Sequence changes in a minibinder against a Bacteroidota fibronectin type III domain-containing protein

The binder covers a surface made of β-strands and an adjoining loop on a fibronectin type III domain-containing protein from Bacteroidota. The surface includes an exposed strand edge and mixes hydrophobic and charged side chains. All structures and outcomes here are computed, with each change judged from a predicted interface and none measured.

Target sequence, possibly one domain of the protein: MIKFTAFVVIVALRIMYQPSPAQKDIAPFASPSPLPTTTISAPAKLISIDGSIKNNKVILNWEVGDNETADQFEVEKSTDGKNYIMAALVFGTDKSETDKYQFYEKAGSQRFLYRIKLINKDRKTEYSTVVEINPNV

Starting binder, 92 residues: QFLFKNKIFIFPLFINGVDYVLTLKPSDNIYEMKGDDGKIKTFYQLDADGYKQNEDGEFVLEQELIVVYTEDQEEDALERVKRTVEEKLAAQ

Structure prediction before any mutation:
């Protein structure tokens, strides 16, 4: 394991750091007043998920209904179906009606169970069904 | 189309009394999907690595995360990633 001092990290941060855009906080007070209430926007929902292995990569695809209310997705994976870790963060596209999403990661030799955690703009969450990816079968 | 290309972003984070460093770098995993409306969507990926300062003062890799975004999210992507990682680490 390569160790480094905080000094080296601080110098690198000064050279490569770029300030965030104007207002950096948005999730807690996001969407205050502008949402027109003329249409009731249904919460986004996960329609389907599938996955496969191709060219030594895990490929996940999912489809979302009422997509404009989806904020983001967390791709979670597990070896035992009980303890999930977050493998990816996928931003919602804001497209109206339905939309489709895709994620890739390198396949190893380990079997994983994958699921998508949908996070709506109102912060409510929904999980997809679980997809098993087994590189050994 | 051209946001994180050839750039590495490094952010110090201080969460619940612990120092972290978050690095963001572009991945070569750029791919396109044709949507139902016939338009091409391009998905960009970032490697977001979180390092936690241990008791010896060294930063050790604790979390590897892939972030996926589409071209029209370029301006907001950085702040959204930083915020989301901060929230996850704070919930630990």
């Amino acid at each position: 394991m390569i160790k480094f001092t905080a000094f080296v990290v601080i110098v690198a941060l000064r050279i490569m750091y770029q300030p965030s855009p104007a207002q950096k906080d948005i999730a807690p007070f996001a969407s205050p007043s502008p949402l027109p209430t003329t249409t009731i926007s249904a919460p986004a929902k996960l329609i389907s998920i599938d996955g496969s292995i191709k060219n030594n990569k895990v490929i996940l695809n999912w489809e979302v209904g009422d997509n404009e209310t989806a904020d983001q997705f967390e791709v979670e994976k597990s070896t035992d179906g009980k303890n999930y870790i977050m493998a990816a963060l996928v931003f919602g596209t804001d497209k109206s009606e339905t939309d489709k999403y895709q994620f890739y990661e390198k396949a190893g030799s380990q079997r994983f169970l994958y699921r998508i955690k949908l996070i709506n703009k109102d912060r409510k969450t929904e999980y997809s069904t679980v997809v098993e990816i087994n590189p050994n079968v | 189309q051209f946001l994180f290309k050839n750039k590495i972003f490094i952010f110090p984070l201080f969460i619940n009394g612990v120092d972290y460093v978050l690095t963001l770098k572009p991945s070569d995993n750029i791919y396109e999907m044709k949507g139902d409306d016939g338009k091409i969507k391009t998905f960009y990926q970032l490697d977001a690595d979180g390092y936690k300062q241990n008791e010896d003062g060294e930063f050790v890799l604790e979390q590897e995360l892939i972030v996926v975004y589409t071209e029209d999210q370029e301006e907001d992507a950085l702040e959204r990633v930083k915020r989301t990682v901060e929230e996850k680490l704070a919930a630990q």

The binder's fifth strand pairs with the target's strand from Ala87 to Phe91. Its helix lies over the target's Met86, Leu89 and Phe91, while its third and fourth strands cover target residues Asp99 to Tyr104. Each round alters the incumbent, the best design so far.

Round 1. Together, I10V, I66S and R80Q are computed to be strongly unfavorable. No reliable complex emerges. In the incumbent, Ile66 in the fifth strand lies against the target's Ala88 and Phe103, and Arg80 in the helix forms a salt bridge with target Asp71. Serine offers little hydrophobic surface and glutamine has no charge, so either could be responsible. Binder Ile10 only grazes the target.

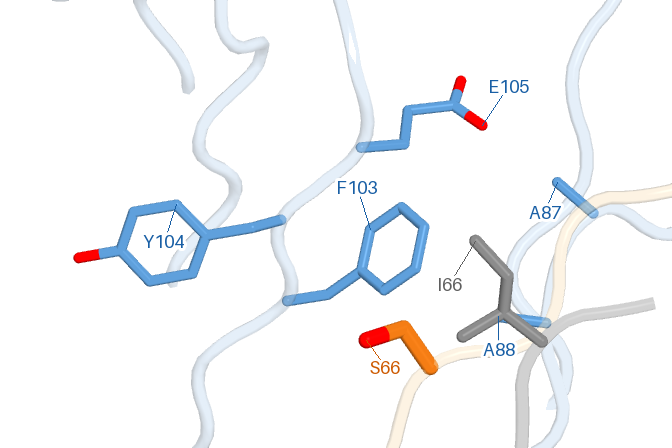
I66S near target Ala87, Ala88 and Phe103, with the variant laid onto the incumbent's pose (old side chain gray, new orange, target residues blue). Each close-up shows one of several predicted models, with close polar atoms joined by dashes; the text follows the consensus of the predictions, so the two can differ.

Round 2. I66A with K88L leaves predicted binding about the same, and the incumbent stays. Binder Ala66 keeps the backbone hydrogen bonds to target Ala87 and Leu89 and still touches Ala88 and Phe103, suggesting that a large side chain is unnecessary here. In the helix, Leu88 retains contact with target Met86 but gives up the salt bridge to Glu74. The binder repositions, and a new hydrogen bond from its Arg80 to target Gln72 may compensate.

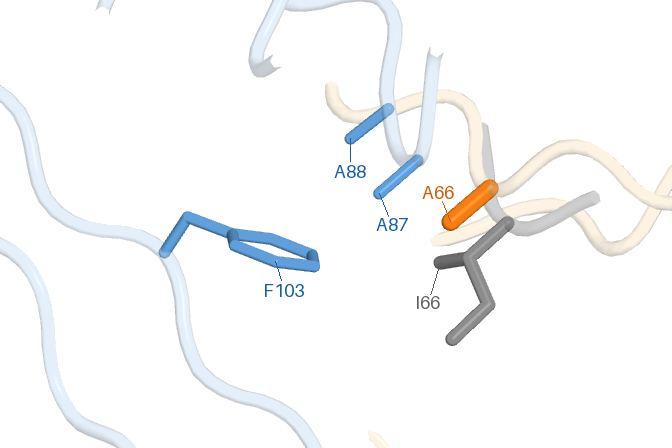
I66A beside target Ala87, Ala88 and Phe103, with the old binder laid onto the new pose.

Round 3. The pair V21N and D72Y is predicted to diminish binding. Binder position 21, in the second strand, has no consistent target contact in either form. In the helix, Asp72 brushes target Thr93, whereas tyrosine finds no lasting partner. The binder moves, but the contacts do not explain the loss.

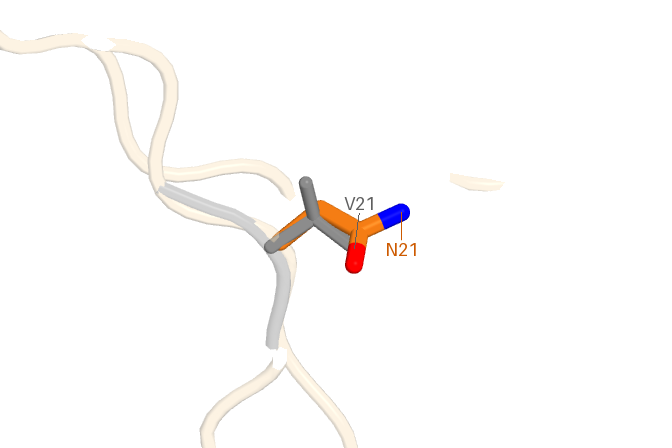
V21N, with the old binder laid onto the new pose and no target residue close enough to draw.

Round 4. With I8R and Q63R, the computed outcome is essentially neutral, and neither is kept. Binder loop position 8 makes no persistent contact before or after, and fifth-strand position 63 loses only a marginal one with target Met86. Both arginines appear tolerated, although the binder settles differently.

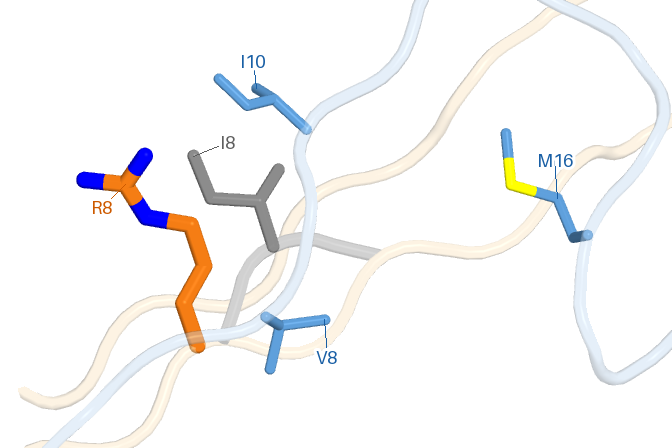
I8R with target Val8, Ile10 and Met16.

Round 5. Combining I8F and V67A is computed to be unfavorable. Binder position 8 again stays unengaged. Val67, in the pairing strand, rests against target Phe91, while the shorter alanine merely skims Leu89. Its neighbor Ile66 also loses the backbone hydrogen bond to target Ala87. Reduced cover of the aromatic ring and weaker strand pairing are plausible causes.

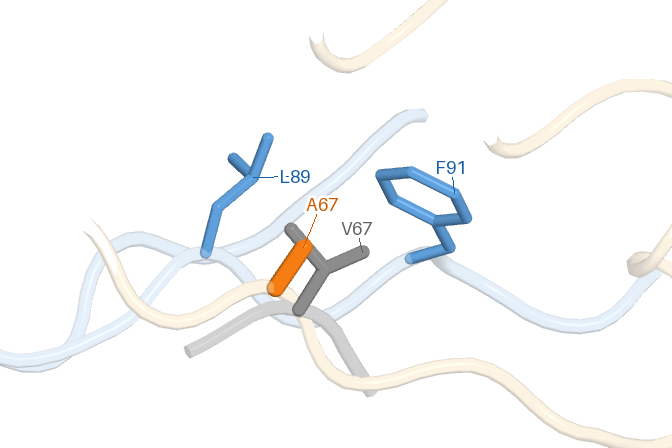
V67A beside target Leu89 and Phe91.

Round 6. F11V, K41I and Y69F are predicted to diminish binding sharply. The variant cannot be placed with confidence. The incumbent's Lys41, in the fourth strand, forms a salt bridge with target Asp99 and a hydrogen bond to the backbone of Lys100; an isoleucine side chain can do neither. This seems the likeliest cause, since Y69F preserves the ring that meets target Phe91 and binder Phe11 has no regular target contact.

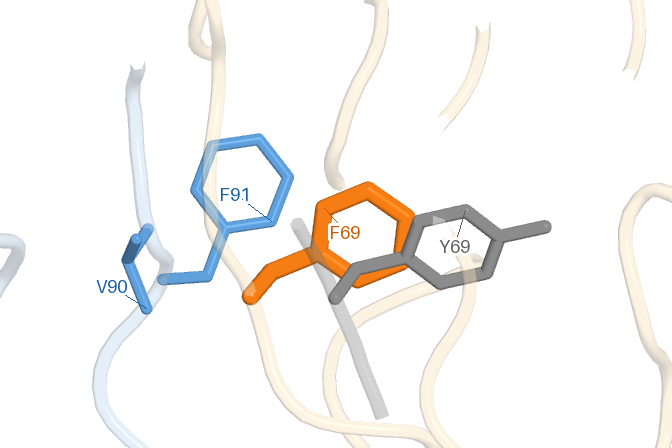
Y69F near target Val90 and Phe91, with the variant laid onto the incumbent's pose.

Round 7. Y31I and T70K are predicted to boost binding, and the variant becomes the incumbent. In the third strand, Ile31 still lies against target Gln102 and Tyr104, though without tyrosine's hydrogen bond to the Gln102 backbone. At the end of the fifth strand, the longer Lys70 turns a glancing contact with target Thr93 into a firm one. The repositioned binder also adds a salt bridge from its Asp36 to target Lys95. Closer engagement of this target loop may explain the gain, but neither change is tested alone.

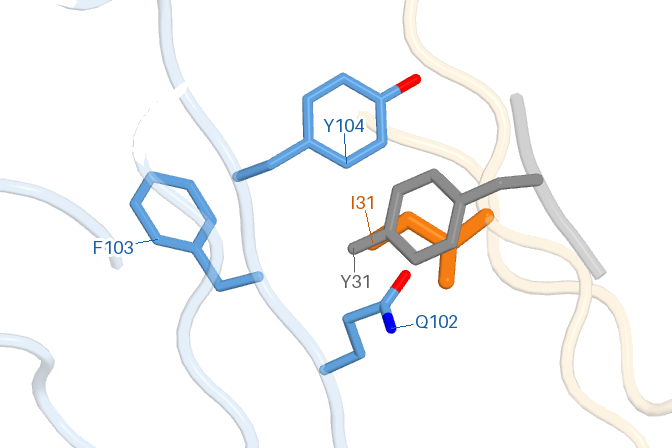
Y31I beside target Gln102, Phe103 and Tyr104.

Round 8. The set I66V, V68L and V81T is computed to be favorable and is carried forward. Binder Val66 loses contact with target Ala88 but keeps Phe103, and its backbone bonds to both Ala87 and Leu89, restoring the Ala87 bond that the incumbent lacks. Binder Leu68 maintains the backbone bonds to target Leu89 and Phe91 and the contact with Val90. In the helix, Thr81 meets target Phe91 more lightly than valine does. Fuller strand pairing may outweigh this, although the credit cannot be divided.

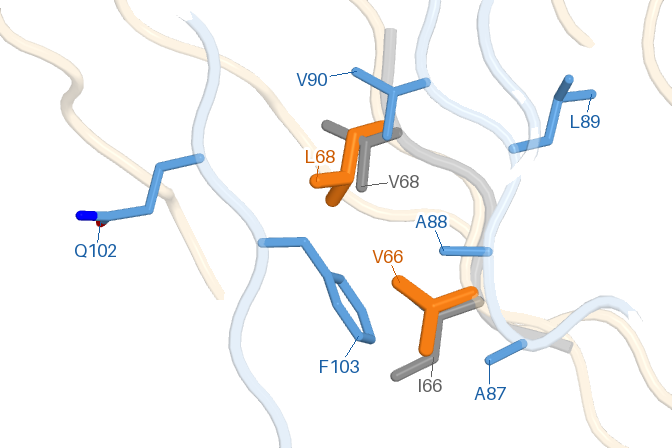
V68L and I66V along target Ala87 to Val90 and Phe103, with the old binder laid onto the new pose.

Round 9. A large drop in binding is predicted for K41R with R80A. Binder Arg41 keeps the salt bridge to target Asp99, but loses the bond to the Lys100 backbone and presses against the like-charged Lys95. Binder Ala80 still touches target Phe91, yet forfeits the salt bridge to Asp71 and the hydrogen bonds to Asp71 and Gln72. Polar anchors on both sides of the paired strand are thus disturbed, and either could account for the result.

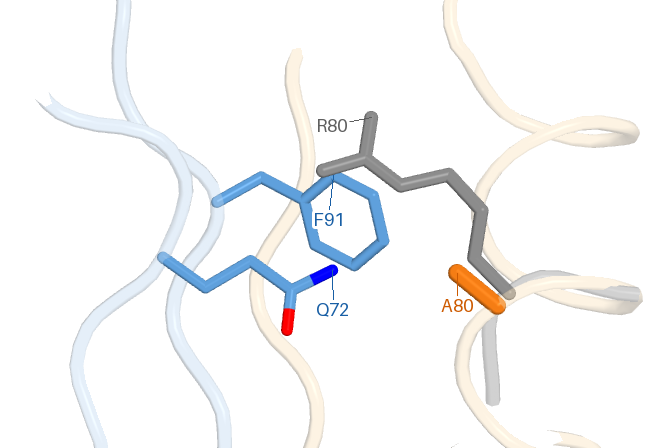
R80A near target Gln72 and Phe91, with the old binder laid onto the new pose.

Round 10. D37E, K41L and T84D prove strongly unfavorable in the computation. No dependable binding mode remains. Leucine, like isoleucine, cannot supply the polar bonds of binder Lys41. In the helix, Thr84 hydrogen-bonds to target Gln72 and nestles against Met86 and Leu89, so aspartate would put a charge in a partly hydrophobic site near target Glu74. D37E probably matters less, as this binder loop residue only brushes target Lys95.

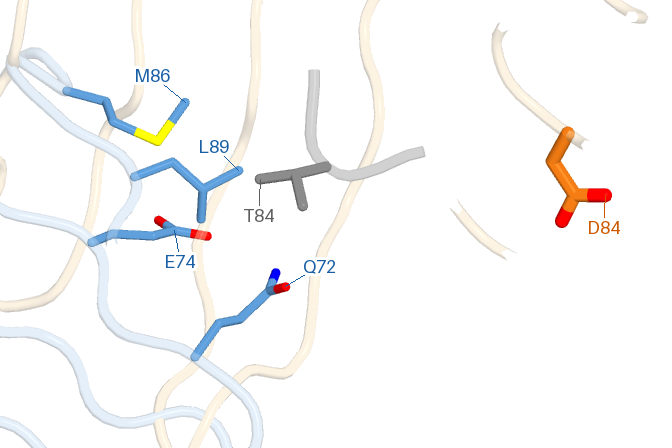
T84D among target Gln72, Glu74, Met86 and Leu89, with the variant laid onto the incumbent's pose.

Round 11. Y69Q and K70G are predicted to diminish binding greatly. The position of the binder becomes uncertain. These changes remove the ring that meets target Phe91 and the side chain that meets Thr93. Glycine's flexibility may also loosen the end of the pairing strand.

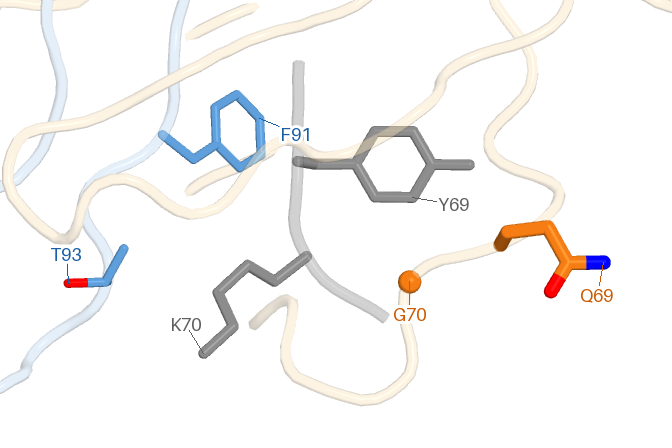
Y69Q and K70G near target Phe91 and Thr93, with the variant laid onto the incumbent's pose.

Round 12. Introducing P12Y and K41I is computed to be highly unfavorable. In the first strand, Tyr12 loses proline's contact with target Leu13. Binder Ile41 loses the bonds to target Asp99 and Lys100, and nearby Asp36 lets go of target Thr98 and its close fit against Lys100. The repeated losses in variants lacking Lys41 point to that residue, though other changes always accompany its replacement.

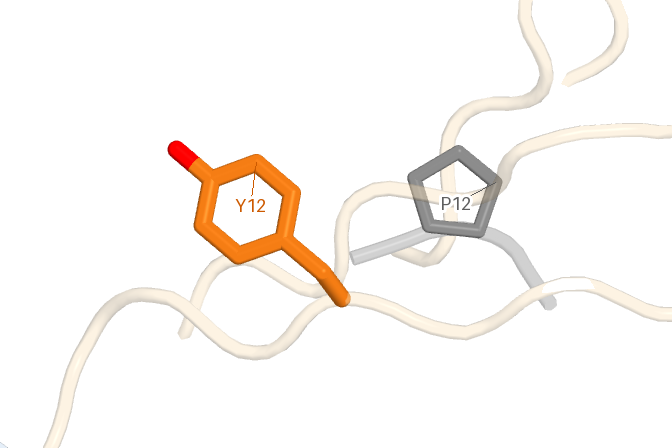
P12Y, with the old binder laid onto the new pose and no target residue close enough to draw.

Round 13. For F14T with Y20V, predicted binding is greatly diminished. Binder Phe14, in the first strand, loses only a faint contact with target Arg14, and second-strand position 20 has no stable contact either way. The interface does not account for this result; removing two aromatic side chains may instead weaken the binder's own fold.

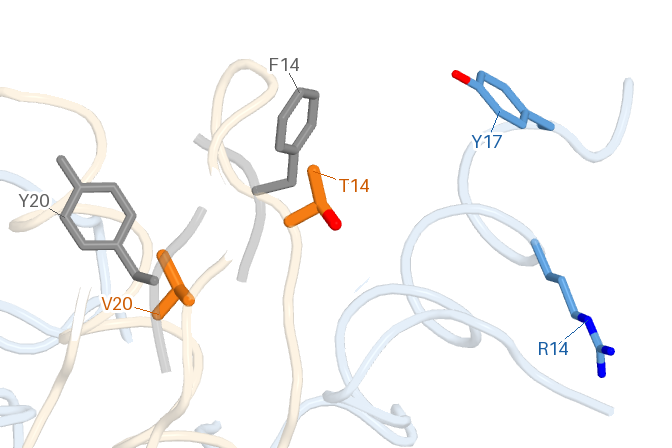
F14T and Y20V with target Arg14 and Tyr17.

Round 14. D36R, V66P and T84V are computed to be very unfavorable. They yield no credible complex, and each has a possible cost. Arginine reverses the charge of binder loop residue Asp36, which forms a salt bridge with target Lys100. Proline at binder position 66 lacks the amide hydrogen needed for strand pairing. Valine at position 84 lacks the hydroxyl that bonds to target Gln72.

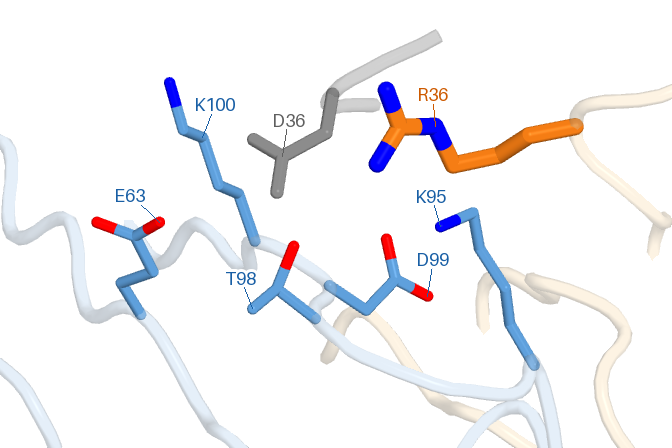
D36R near target Glu63, Lys95, Asp99 and Lys100, with the variant laid onto the incumbent's pose.

Round 15. The changes F59Y and E87L are predicted to diminish binding. In the fifth strand, Tyr59 loses only a slight contact with target Ile10. In the helix, Leu87 cannot make glutamate's salt bridge with target Arg123, the more evident cost. Binder Gln63 also loses its hydrogen bond to the backbone of target Met86.

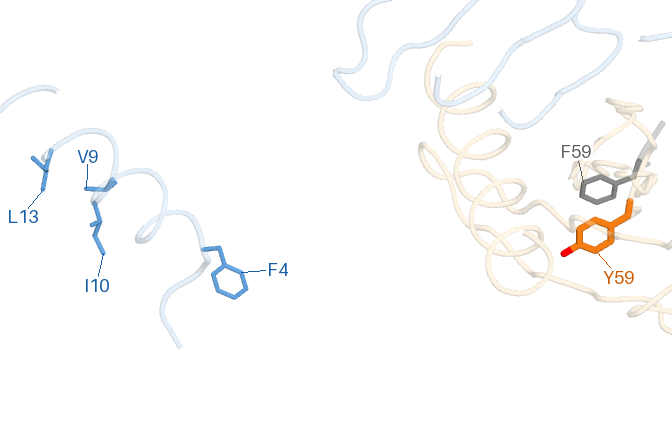
F59Y with target Phe4, Val9, Ile10 and Leu13.

Round 16. P12K and L65F are computed to be favorable, and both enter the incumbent. Binder Lys12 gives up the contact with target Leu13, which therefore appears dispensable. In the pairing strand, Phe65 lies against target Met86 and Ala87 but no longer Ala88; a broad ring may suit the flexible methionine. As the binder resettles, its Asn29, Ile31 and Met33 gain contacts with target Tyr104, Gln102 and Lys100, respectively. The benefit may be partly indirect and cannot be assigned to one change.

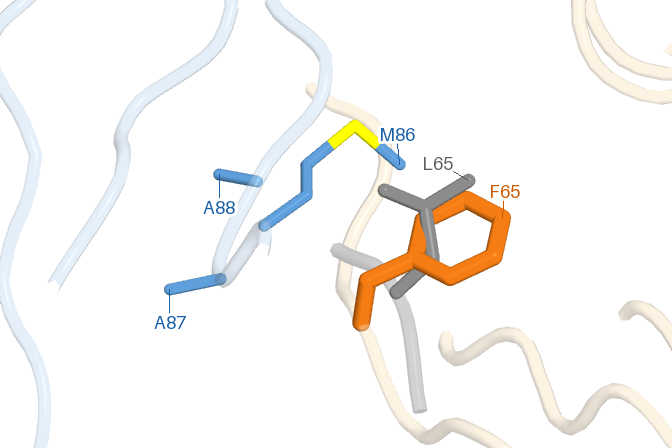
L65F beside target Met86, Ala87 and Ala88, with the old binder laid onto the new pose.

Round 17. Pairing F43M with K88P is predicted to diminish binding. In the fourth strand, Phe43 fits against target Thr93 and Tyr101, whereas methionine only grazes Val90 and Phe91. Binder Pro88 loses lysine's contacts with target Glu74 and Met86. Because losing the Glu74 salt bridge is tolerated in round 2, the missing ring or proline's disruption of the helix seems the likelier cause.

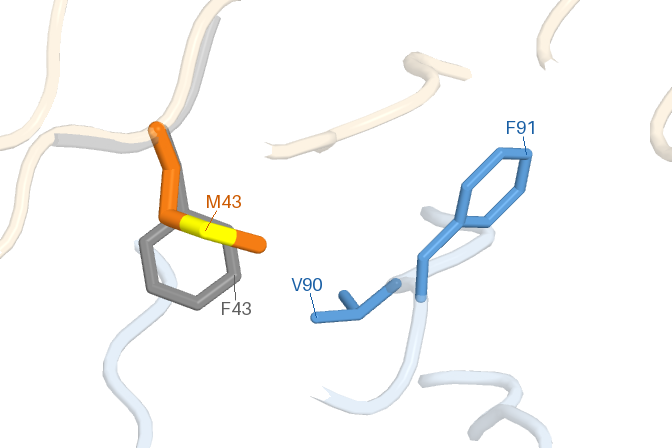
F43M near target Val90 and Phe91, with the old binder laid onto the new pose.

The best design overall is that of round 16, carrying P12K, Y31I, L65F, I66V, V68L, T70K and V81T. Its interface is modelled with confidence, and its predicted binding is far better than that of the starting design.

Final sequence: QFLFKNKIFIFKLFINGVDYVLTLKPSDNIIEMKGDDGKIKTFYQLDADGYKQNEDGEFVLEQEFVVLYKEDQEEDALERTKRTVEEKLAAQ

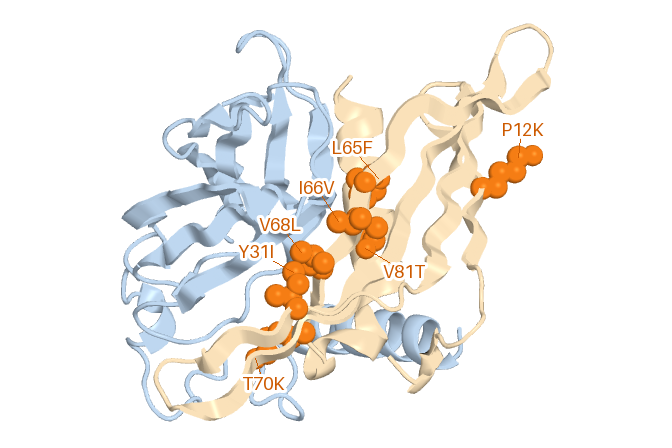
The final complex, with the target pale blue, the binder pale orange and side chains that differ from the start as orange spheres.

The predictions favor a binder whose positions 66 and 68 pair through the backbone with target Ala87, Leu89 and Phe91, using small or medium hydrophobic side chains. Around this strand, they favor binder Phe65 over target Met86, Val67 and Tyr69 against Phe91, Phe43 against Tyr101, Lys70 reaching Thr93, and Ile31 beside Gln102 and Tyr104.

At the margins, they favor complementary polar groups: binder Lys41 for target Asp99 and the Lys100 backbone, Arg80 for Asp71, Thr84 for Gln72, Glu87 for Arg123, and Asp36 near Lys95 and Lys100. They argue against replacing Lys41 or Arg80, even with arginine at 41, and against proline or glycine in the pairing strand, proline in the helix, reduced cover of target Phe91, and removal of binder Phe14 and Tyr20. Every round combines changes, so these preferences for individual positions remain inferences.